User: The target is a ubiquitin-like domain-containing protein from Bacteroidota: MADYNETSVINVIIRLMPGGDELDVELPLYSTGKEIIEELLNSDLVPRNDPQGNPYTYKLVSKDSGMEIVPEKSLHSLGVKAGNTLLMMPELVAGA

The starting design is an antibody Fv: VH: EVQLVESGGGLVQPGGSLRLSCAASGFTFSDYDMVWVRQAPGKGLEWVAFISYSGVIKYYADTMKGRFTISRDNSKNTLYLQMNSLRAEDTAVYYCTRVDPTTYILDVWGQGTLVTVSS VL: DIQMTQSPSSLSASVGDRVTITCSASSSKGYLYWYQQKPGKSPKPWIYRDSNLVSGVPSRFSGSGSGTDFTLTISSLQPEDFATYYCQHGGNLPSTFGQGTKVEIK

This is the structural model for those sequences.
């Protein structure tokens, strides 16, 4: 039987905040927020560091539902659908 | 020896489908992002599709969206390109390429496989 | 999508000449890469991230520029340098190739 990882996919738009640059990607429906963020970083598709050289920490937020794509849950389990926009948001390093 | 070998090219009618394969050897395939690049006869290079090292992220040139599907099987060290709804302008040599994870240049290229779309 | 304009589309030169190829991008984001291709062969990586020579590339080659305007220079053209050169814009943005510059013997 052929590998069907590719038949369980959706197209989404990753919008890099705050600049608004967009990347129209195909993601596995069962991929997790952690996997998506790691692969985007490891493939140099999004910046690792701010202009001062400090590393970003990112989270993904569905623009369509307002829900965070939490690191441990899949797009499927969070109800993400084809055509949805996921906001790639840098987080401040926790200091307060 | 690091090697990429494409196969599956051939003559196909417009509207037809074809599946290209790329066999990788001499390196840990699952550590590398991969790209398909094509070149029409006598023409320049055209970027086609990207797939990240685990297959989580895929990205397509606008003209291929909805018609082409990139995939990989890391257990078989193989990259694929499924091409549907083929048009005459898809006639090209298709190259399998590896992305260097440090520089992001396409550092290893296969010999290419020719796809001819003609009635 | 990023548009790439590579110039000239072809040029004729003699061994020993200084050759300059330019590449202009519609966006200043990302990096520029160069590839060399000889007839009947697959392209070879040549210059990465604007100005860095790939290992094994002769020192007569250099890359320069930033932002939107980039140059590949061959300081003293050799017989083995007759090829087509392609620029590629890449990084955090969709990747695109220039149309190529064919360097021919005069």
């Amino acid at each position: 039987m052929a590998d069907y990882n590719e038949t369980s996919v959706i197209n989404v738009i990753i919008r890099l905040m705050p600049g608004g640059d967009e990347l129209d990607v195909e993601l596995p429906l069962y991929s997790t927020g952690k996997e998506i963020i790691e692969e985007l970083l490891n493939s140099d598709l999004v910046p690792r560091n701010d202009p001062q050289g400090n590393p970003y920490t990112y989270k993904l937020v569905s623009k369509d539902s307002g829900m965070e794509i939490v690191p441990e849950k899949s797009l499927h389990s969070l109800g993400v659908k084809a055509g949805n926009t996921l906001l790639m948001m840098p987080e401040l390093v926790a200091g307060a | 020896e690091v090697q990429l070998v494409e196969s599956g090219g051939g003559l196909v009618q417009p509207g037809g489908s074809l599946r290209l394969s790329c066999a990788a050897s001499g390196f840990t395939f699952s550590d590398y992002d991969m790209v398909w690049v094509r070149q029409a006869p006598g023409k320049g290079l055209e970027w086609v599709a990207f797939i990240s090292y685990s297959g989580v992220i895929k990205y397509y040139a606008d003209t291929m969206k909805g018609r082409f599907t990139i995939s990989r099987d890391n257990s078989k060290n193989t990259l694929y390109l499924q091409m549907n709804s083929l048009r005459a302008e898809d006639t090209a040599v298709y190259y399998c390429t590896r992305v260097d994870p440090t520089t992001y240049i396409l550092d290893v290229w296969g010999q290419g496989t020719l796809v001819t779309v003609s009635s | 999508d990023i548009q790439m304009t590579q110039s000239p589309s072809s040029l004729s030169a003699s061994v020993g000449d200084r050759v300059t190829i330019t590449c202009s991008a519609s966006s200043s984001k990302g990096y520029l890469y160069w590839y060399q291709q000889k007839p009947g062969k697959s392209p070879k990586p040549w210059i990465y991230r604007d100005s860095n020579l790939v290992s094994g590339v002769p020192s007569r080659f250099s890359g320069s520029g930033s932002g939107t305007d980039f140059t590949l220079t061959i300081s003293s053209l050799q017989p083995e340098d007759f090829a087509t050169y392609y620029c590629q814009h890449g990084g955090n943005l969709p990747s695109t190739f220039g149309q190529g510059t064919k360097v021919e013997i005069k």

How does it sit?

Advisor: Numbering runs sequentially along each chain, with HC and LC marking the antibody's heavy and light chains. CDR-H2 lies against a target strand around Glu26 and a helix around Glu39. Nearby, HC Lys65, LC Lys29 and LC Arg49 form salt bridges with target Asp24, Asp21 and Asp44, respectively. All structures and binding changes here are computed, not measured.

User: HC Ser52 and Tyr53 hydrogen-bond to target Glu39, and the tyrosine also to Asn42. Does HC Ser52Tyr with Tyr53Asn improve affinity?

Advisor: No, predicted affinity drops sharply, and no reliable pose emerges. Tyrosine may be too bulky for the serine's place, though either substitution could be responsible.

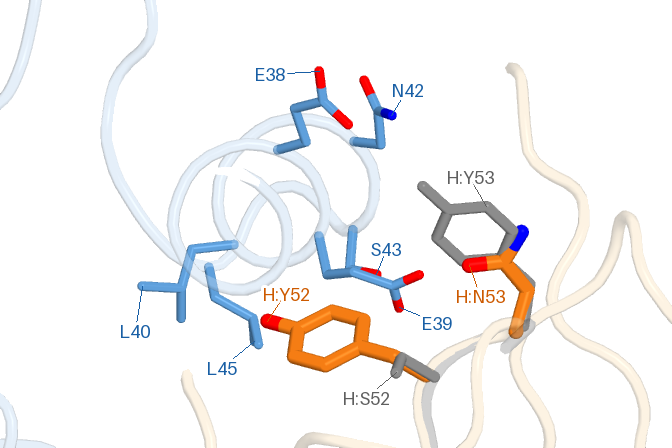
HC Ser52Tyr and Tyr53Asn overlaid on the earlier pose, with old side chains gray, new ones orange, and target residues, including Glu39 and Asn42, blue. Here and below, any dashes link polar atoms that lie close in one sampled model; the text follows the consensus of the predictions, so the two can differ.

User: Does HC Ser52Asn with LC Lys29Ser, changing residues that contact target Glu39 and Asp21, make a stronger partner?

Advisor: No, a much weaker one is predicted, with its placement uncertain. Losing either the serine's compact hydrogen bond or the lysine's salt bridge could explain it.

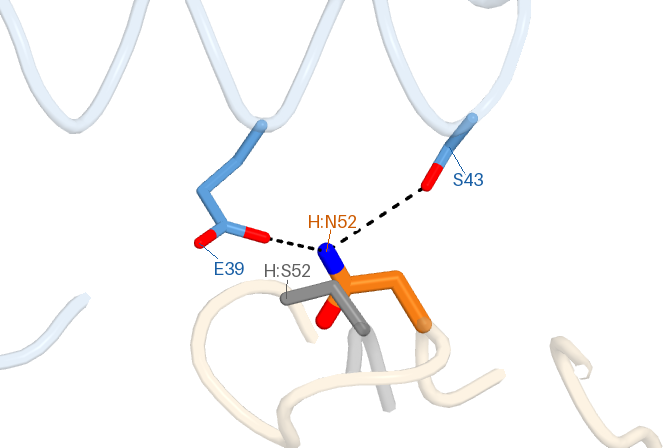
HC Ser52Asn beside target Glu39 and Ser43.

User: HC Ser54 hydrogen-bonds to target Glu39, while HC Lys58 pairs with Glu6 and Glu26. What's the likely effect of HC Ser54Lys with Lys58Arg?

Advisor: Likely a gain in binding, so this becomes the baseline. HC Lys54 rests against target Glu39, and both it and HC Val56 bond to that glutamate through their backbones. HC Arg58 keeps the backbone bond to target Glu26 but loses the salt bridges. Extra positive charge may suit this acidic surface.

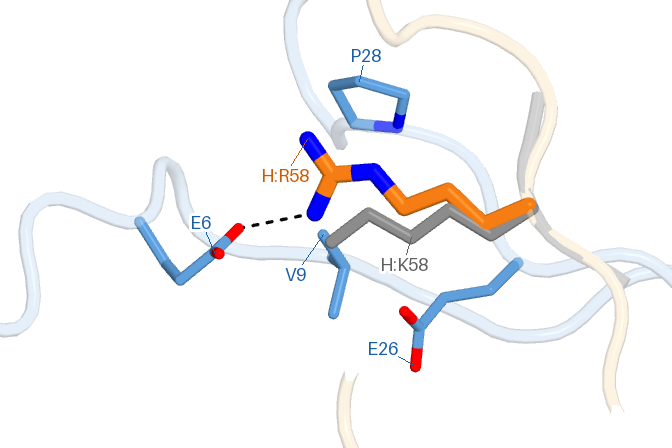
HC Lys58Arg near target Glu6, Val9 and Glu26.

User: HC Lys54 now touches target Glu39, while HC Gly55 only grazes Pro28 and Glu39. Does HC Lys54Arg with Gly55Thr improve affinity?

Advisor: No, modelled affinity drops. The arginine keeps the backbone bond to target Glu39 but not the packing, and threonine adds little contact. The loop may need glycine's flexibility, but the two effects aren't separated.

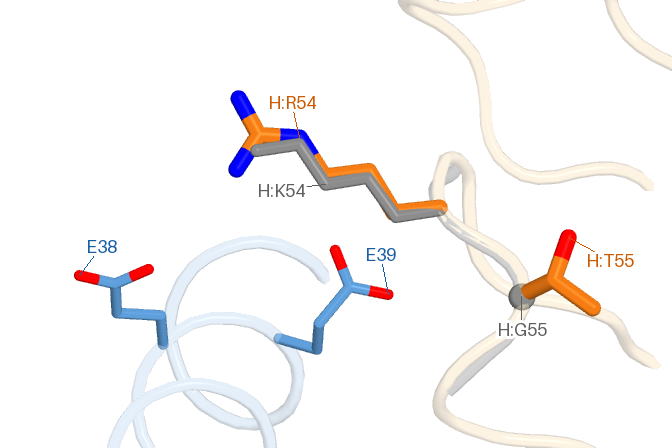
HC Lys54Arg and Gly55Thr near target Glu38 and Glu39.

User: HC Tyr53 lies against target Glu39 and Asn42, hydrogen-bonding to the latter. Does HC Tyr53Arg make a stronger partner?

Advisor: Yes, a stronger one is predicted, and it becomes the baseline. Arginine packs against target Asn42 and bonds to its backbone, although HC Phe50 loses its packing on target Leu45 and HC Val56 its bond to Glu39. A flexible, positive donor plausibly suits this acidic helix end.

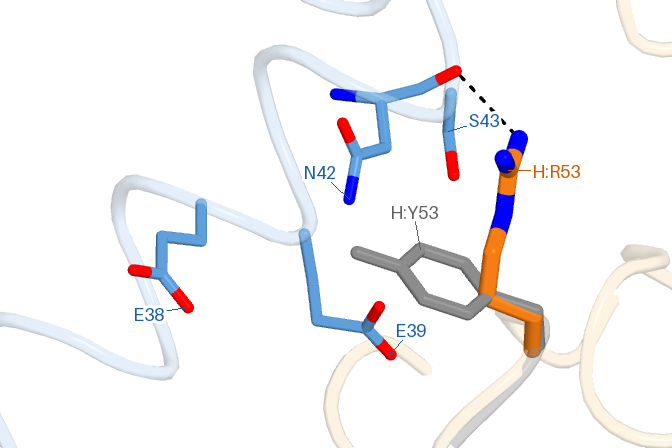
HC Tyr53Arg beside target Glu39 and Asn42.

User: HC Phe50 now just brushes target Ser43 and Leu45. HC Tyr104 touches target Ser43 and Asp44 and bonds to Asn42's backbone. What should HC Phe50Glu with Tyr104Val do?

Advisor: Likely a loss in binding. Glutamate finds no lasting contact, valine scarcely reaches target Asp44, and the pose shifts. Lost aromatic packing or added negative charge may be the cost.

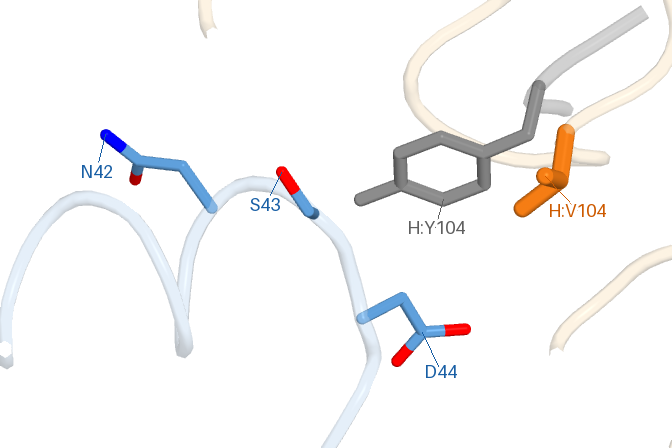
HC Tyr104Val near target Asn42, Ser43 and Asp44.

User: HC Ile57 nestles among target Val25, Glu39 and Leu40. Does HC Ile57Ser improve affinity?

Advisor: No, computed affinity drops steeply, leaving no dependable pose. Small, polar serine presumably cannot fill this largely hydrophobic spot between strand and helix.

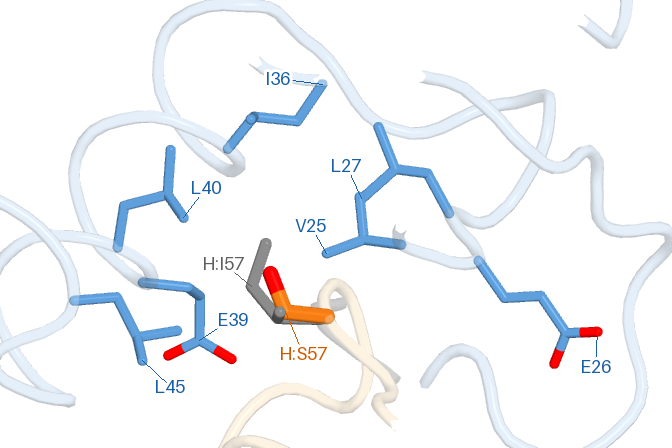
HC Ile57Ser overlaid on the earlier pose, near target Val25, Glu39 and Leu40.

User: With HC Lys54 on target Glu39 and HC Tyr104 along Asn42 to Asp44, does HC Lys54Arg with Tyr104Asn make a stronger partner?

Advisor: Yes, a stronger one by prediction, and both substitutions enter the baseline. HC Arg54 keeps contact with target Glu39 and reaches the target's N-terminus, bonding to the backbones of Met1 and Tyr4 and forming a salt bridge with Asp3. HC Asn104 hydrogen-bonds to target Asp44, which loses its bridge to LC Arg49, while HC Arg19 gains one with target Glu6. Engaging the N-terminus may help, though neither substitution can take sole credit.

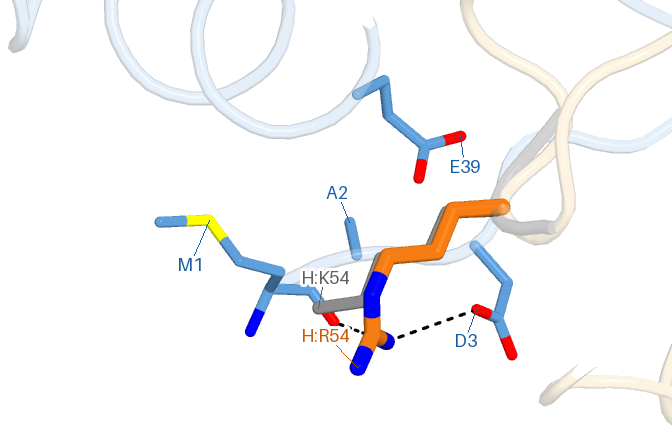
HC Lys54Arg with target Met1, Asp3 and Glu39.

User: HC Phe50 skims target Ser43 and Leu45, and HC Ile57 still meets Val25, Glu39 and Leu40. What's the likely effect of HC Phe50Leu with Ile57Phe?

Advisor: Likely a large loss in binding. Leucine makes no stable contact. The new ring touches target Val25, Leu40, Ser43 and Leu45 but leaves Glu39, and HC Arg54 loses part of its N-terminal contact. The ring's bulk may displace the loop, though the leucine could also matter.

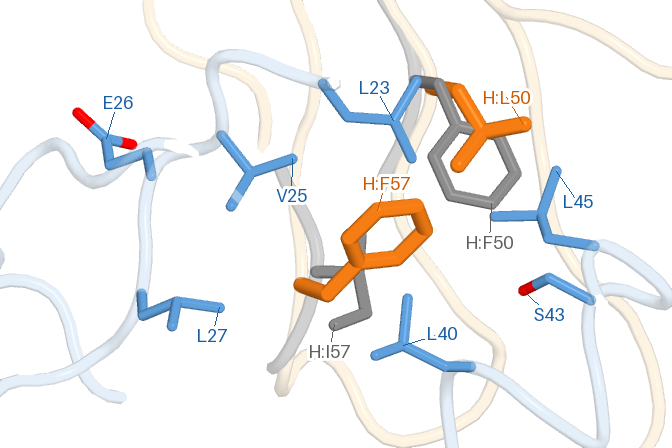
HC Phe50Leu and Ile57Phe near target Val25, Leu40 and Leu45.

User: HC Arg54 spans target Met1, Asp3, Tyr4 and Glu39. Does HC Arg54Gln improve affinity?

Advisor: No, predicted affinity drops. Glutamine holds only target Glu39, suggesting that the N-terminal contacts depend on arginine's reach and charged tip.

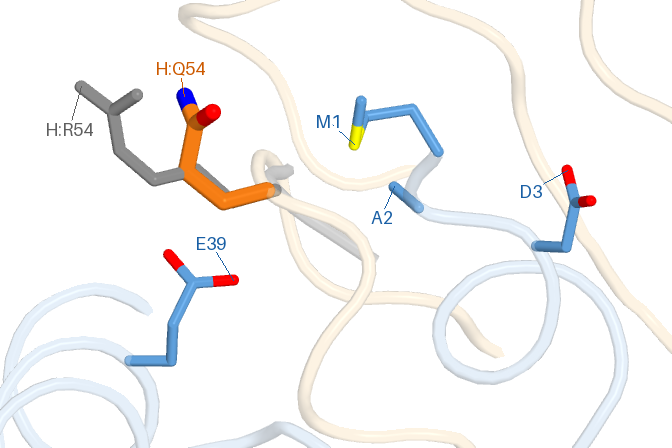
HC Arg54Gln with target Met1, Asp3 and Glu39.

User: Does HC Arg54Asn, replacing that same bridging arginine, make a stronger partner?

Advisor: No, a far weaker one is expected. Asparagine adds a side-chain hydrogen bond to target Glu39 but lets go of the N-terminus, probably because it is neutral and shorter still.

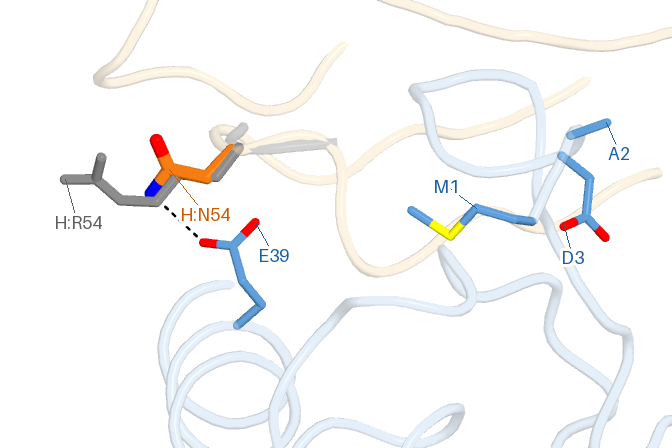
HC Arg54Asn with target Met1, Asp3 and Glu39.

User: HC Asp33 hydrogen-bonds to target Ser43, and HC Arg53 to Asn42's backbone. What should HC Asp33Ser with Arg53Gln do?

Advisor: Likely a loss in binding. Both bonds survive, and glutamine adds others to target Glu39 and Ser43, so the contacts don't explain it. Arginine's longer-range attraction may be missed.

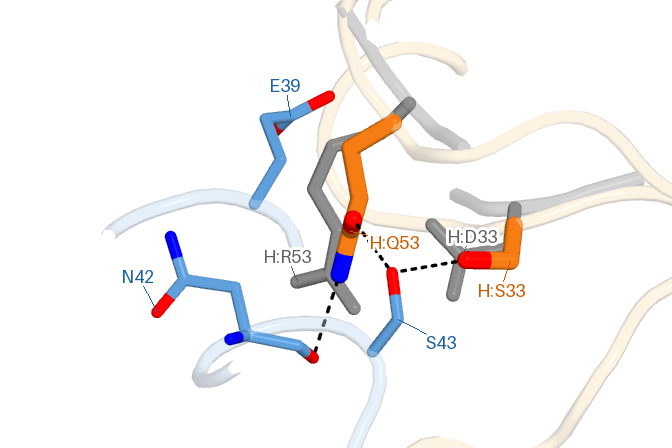
HC Asp33Ser and Arg53Gln near target Glu39, Asn42 and Ser43.

User: HC Arg58 contacts target Asn5, Val9 and Glu26, and HC Tyr59 rests on Asp24. Does HC Arg58Asp with Tyr59Leu improve affinity?

Advisor: No, modelled affinity falls sharply. Aspartate keeps the backbone bond to target Glu26 but puts a like charge beside it, and leucine moves to target Val25. The pose shifts and some N-terminal contacts go. Repulsion is a plausible contributor.

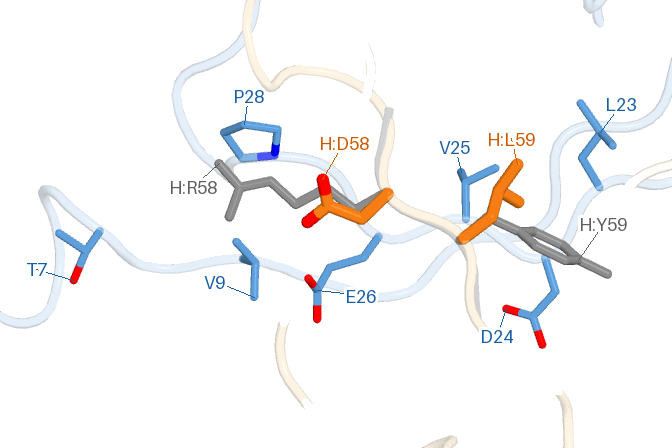
HC Arg58Asp and Tyr59Leu along target Asp24, Val25 and Glu26.

User: Does HC Asp33Thr with Tyr59Leu, changing the residues on target Ser43 and Asp24, make a stronger partner?

Advisor: No, a weaker one is predicted. Threonine loses the hydrogen bond to target Ser43, and leucine trades target Asp24 for Leu23 and Val25. Either change could account for it.

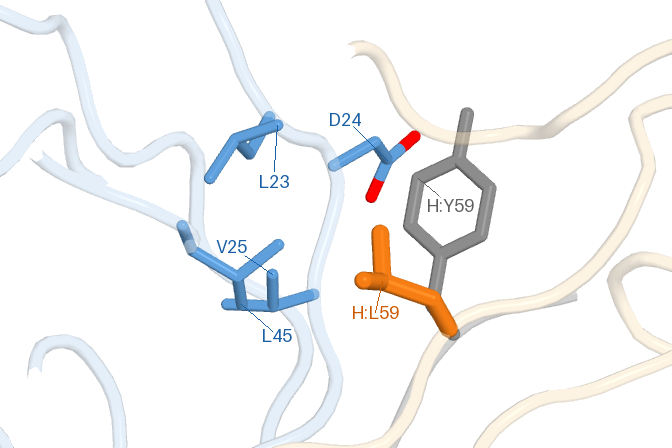
HC Tyr59Leu near target Leu23, Asp24 and Val25.

User: HC Arg53 holds target Asn42, while LC Leu32 has no consistent target contact. What's the likely effect of HC Arg53Tyr with LC Leu32Val?

Advisor: Likely a large loss in binding. Tyrosine touches target Glu39 and Asn42, and HC Arg54 gains salt bridges to target Glu38 and Glu39, so the contacts offer little explanation. The result fits the earlier preference for HC Arg53, though the LC substitution may act indirectly.

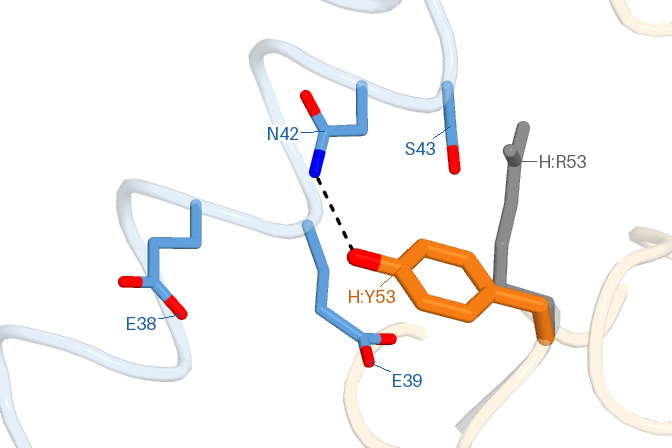
HC Arg53Tyr near target Glu38, Glu39 and Asn42.

User: Which design is best overall?

Advisor: The one carrying HC Tyr53Arg, Ser54Arg, Lys58Arg and Tyr104Asn, which has a confidently modelled interface and is predicted to bind far better than the start: VH: EVQLVESGGGLVQPGGSLRLSCAASGFTFSDYDMVWVRQAPGKGLEWVAFISRRGVIRYYADTMKGRFTISRDNSKNTLYLQMNSLRAEDTAVYYCTRVDPTTNILDVWGQGTLVTVSS VL: DIQMTQSPSSLSASVGDRVTITCSASSSKGYLYWYQQKPGKSPKPWIYRDSNLVSGVPSRFSGSGSGTDFTLTISSLQPEDFATYYCQHGGNLPSTFGQGTKVEIK

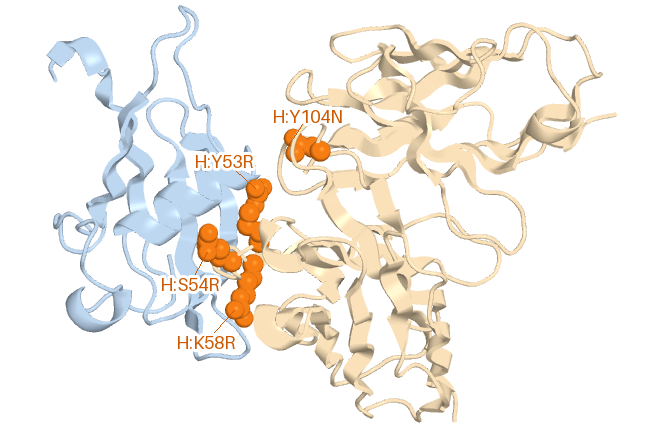
The final complex, with the target pale blue, the binder pale orange, and side chains that differ from the start as orange spheres.

User: What does this target want from a binder?

Advisor: The predictions favor a positively charged CDR-H2 around a hydrophobic anchor. HC Ile57 fits against target Val25 and Leu40, HC Arg53 meets the helix at Asn42, and HC Arg54 links target Glu39 to the N-terminus. Single substitutions support each of these.

Evidence elsewhere comes from paired substitutions and is less certain. It favors small residues at HC 52 and 55, a positive one at HC 58 beside target Glu26, and hydrogen bonds from HC Asp33 and Asn104 to target Ser43 and Asp44. It also favors keeping HC Phe50, HC Tyr59 and LC Lys29.

The predictions argue against a small polar residue at HC 57 and neutral amides at HC 54, and more tentatively against bulky rings at HC 52 or 57 and new negative charge facing this acidic surface.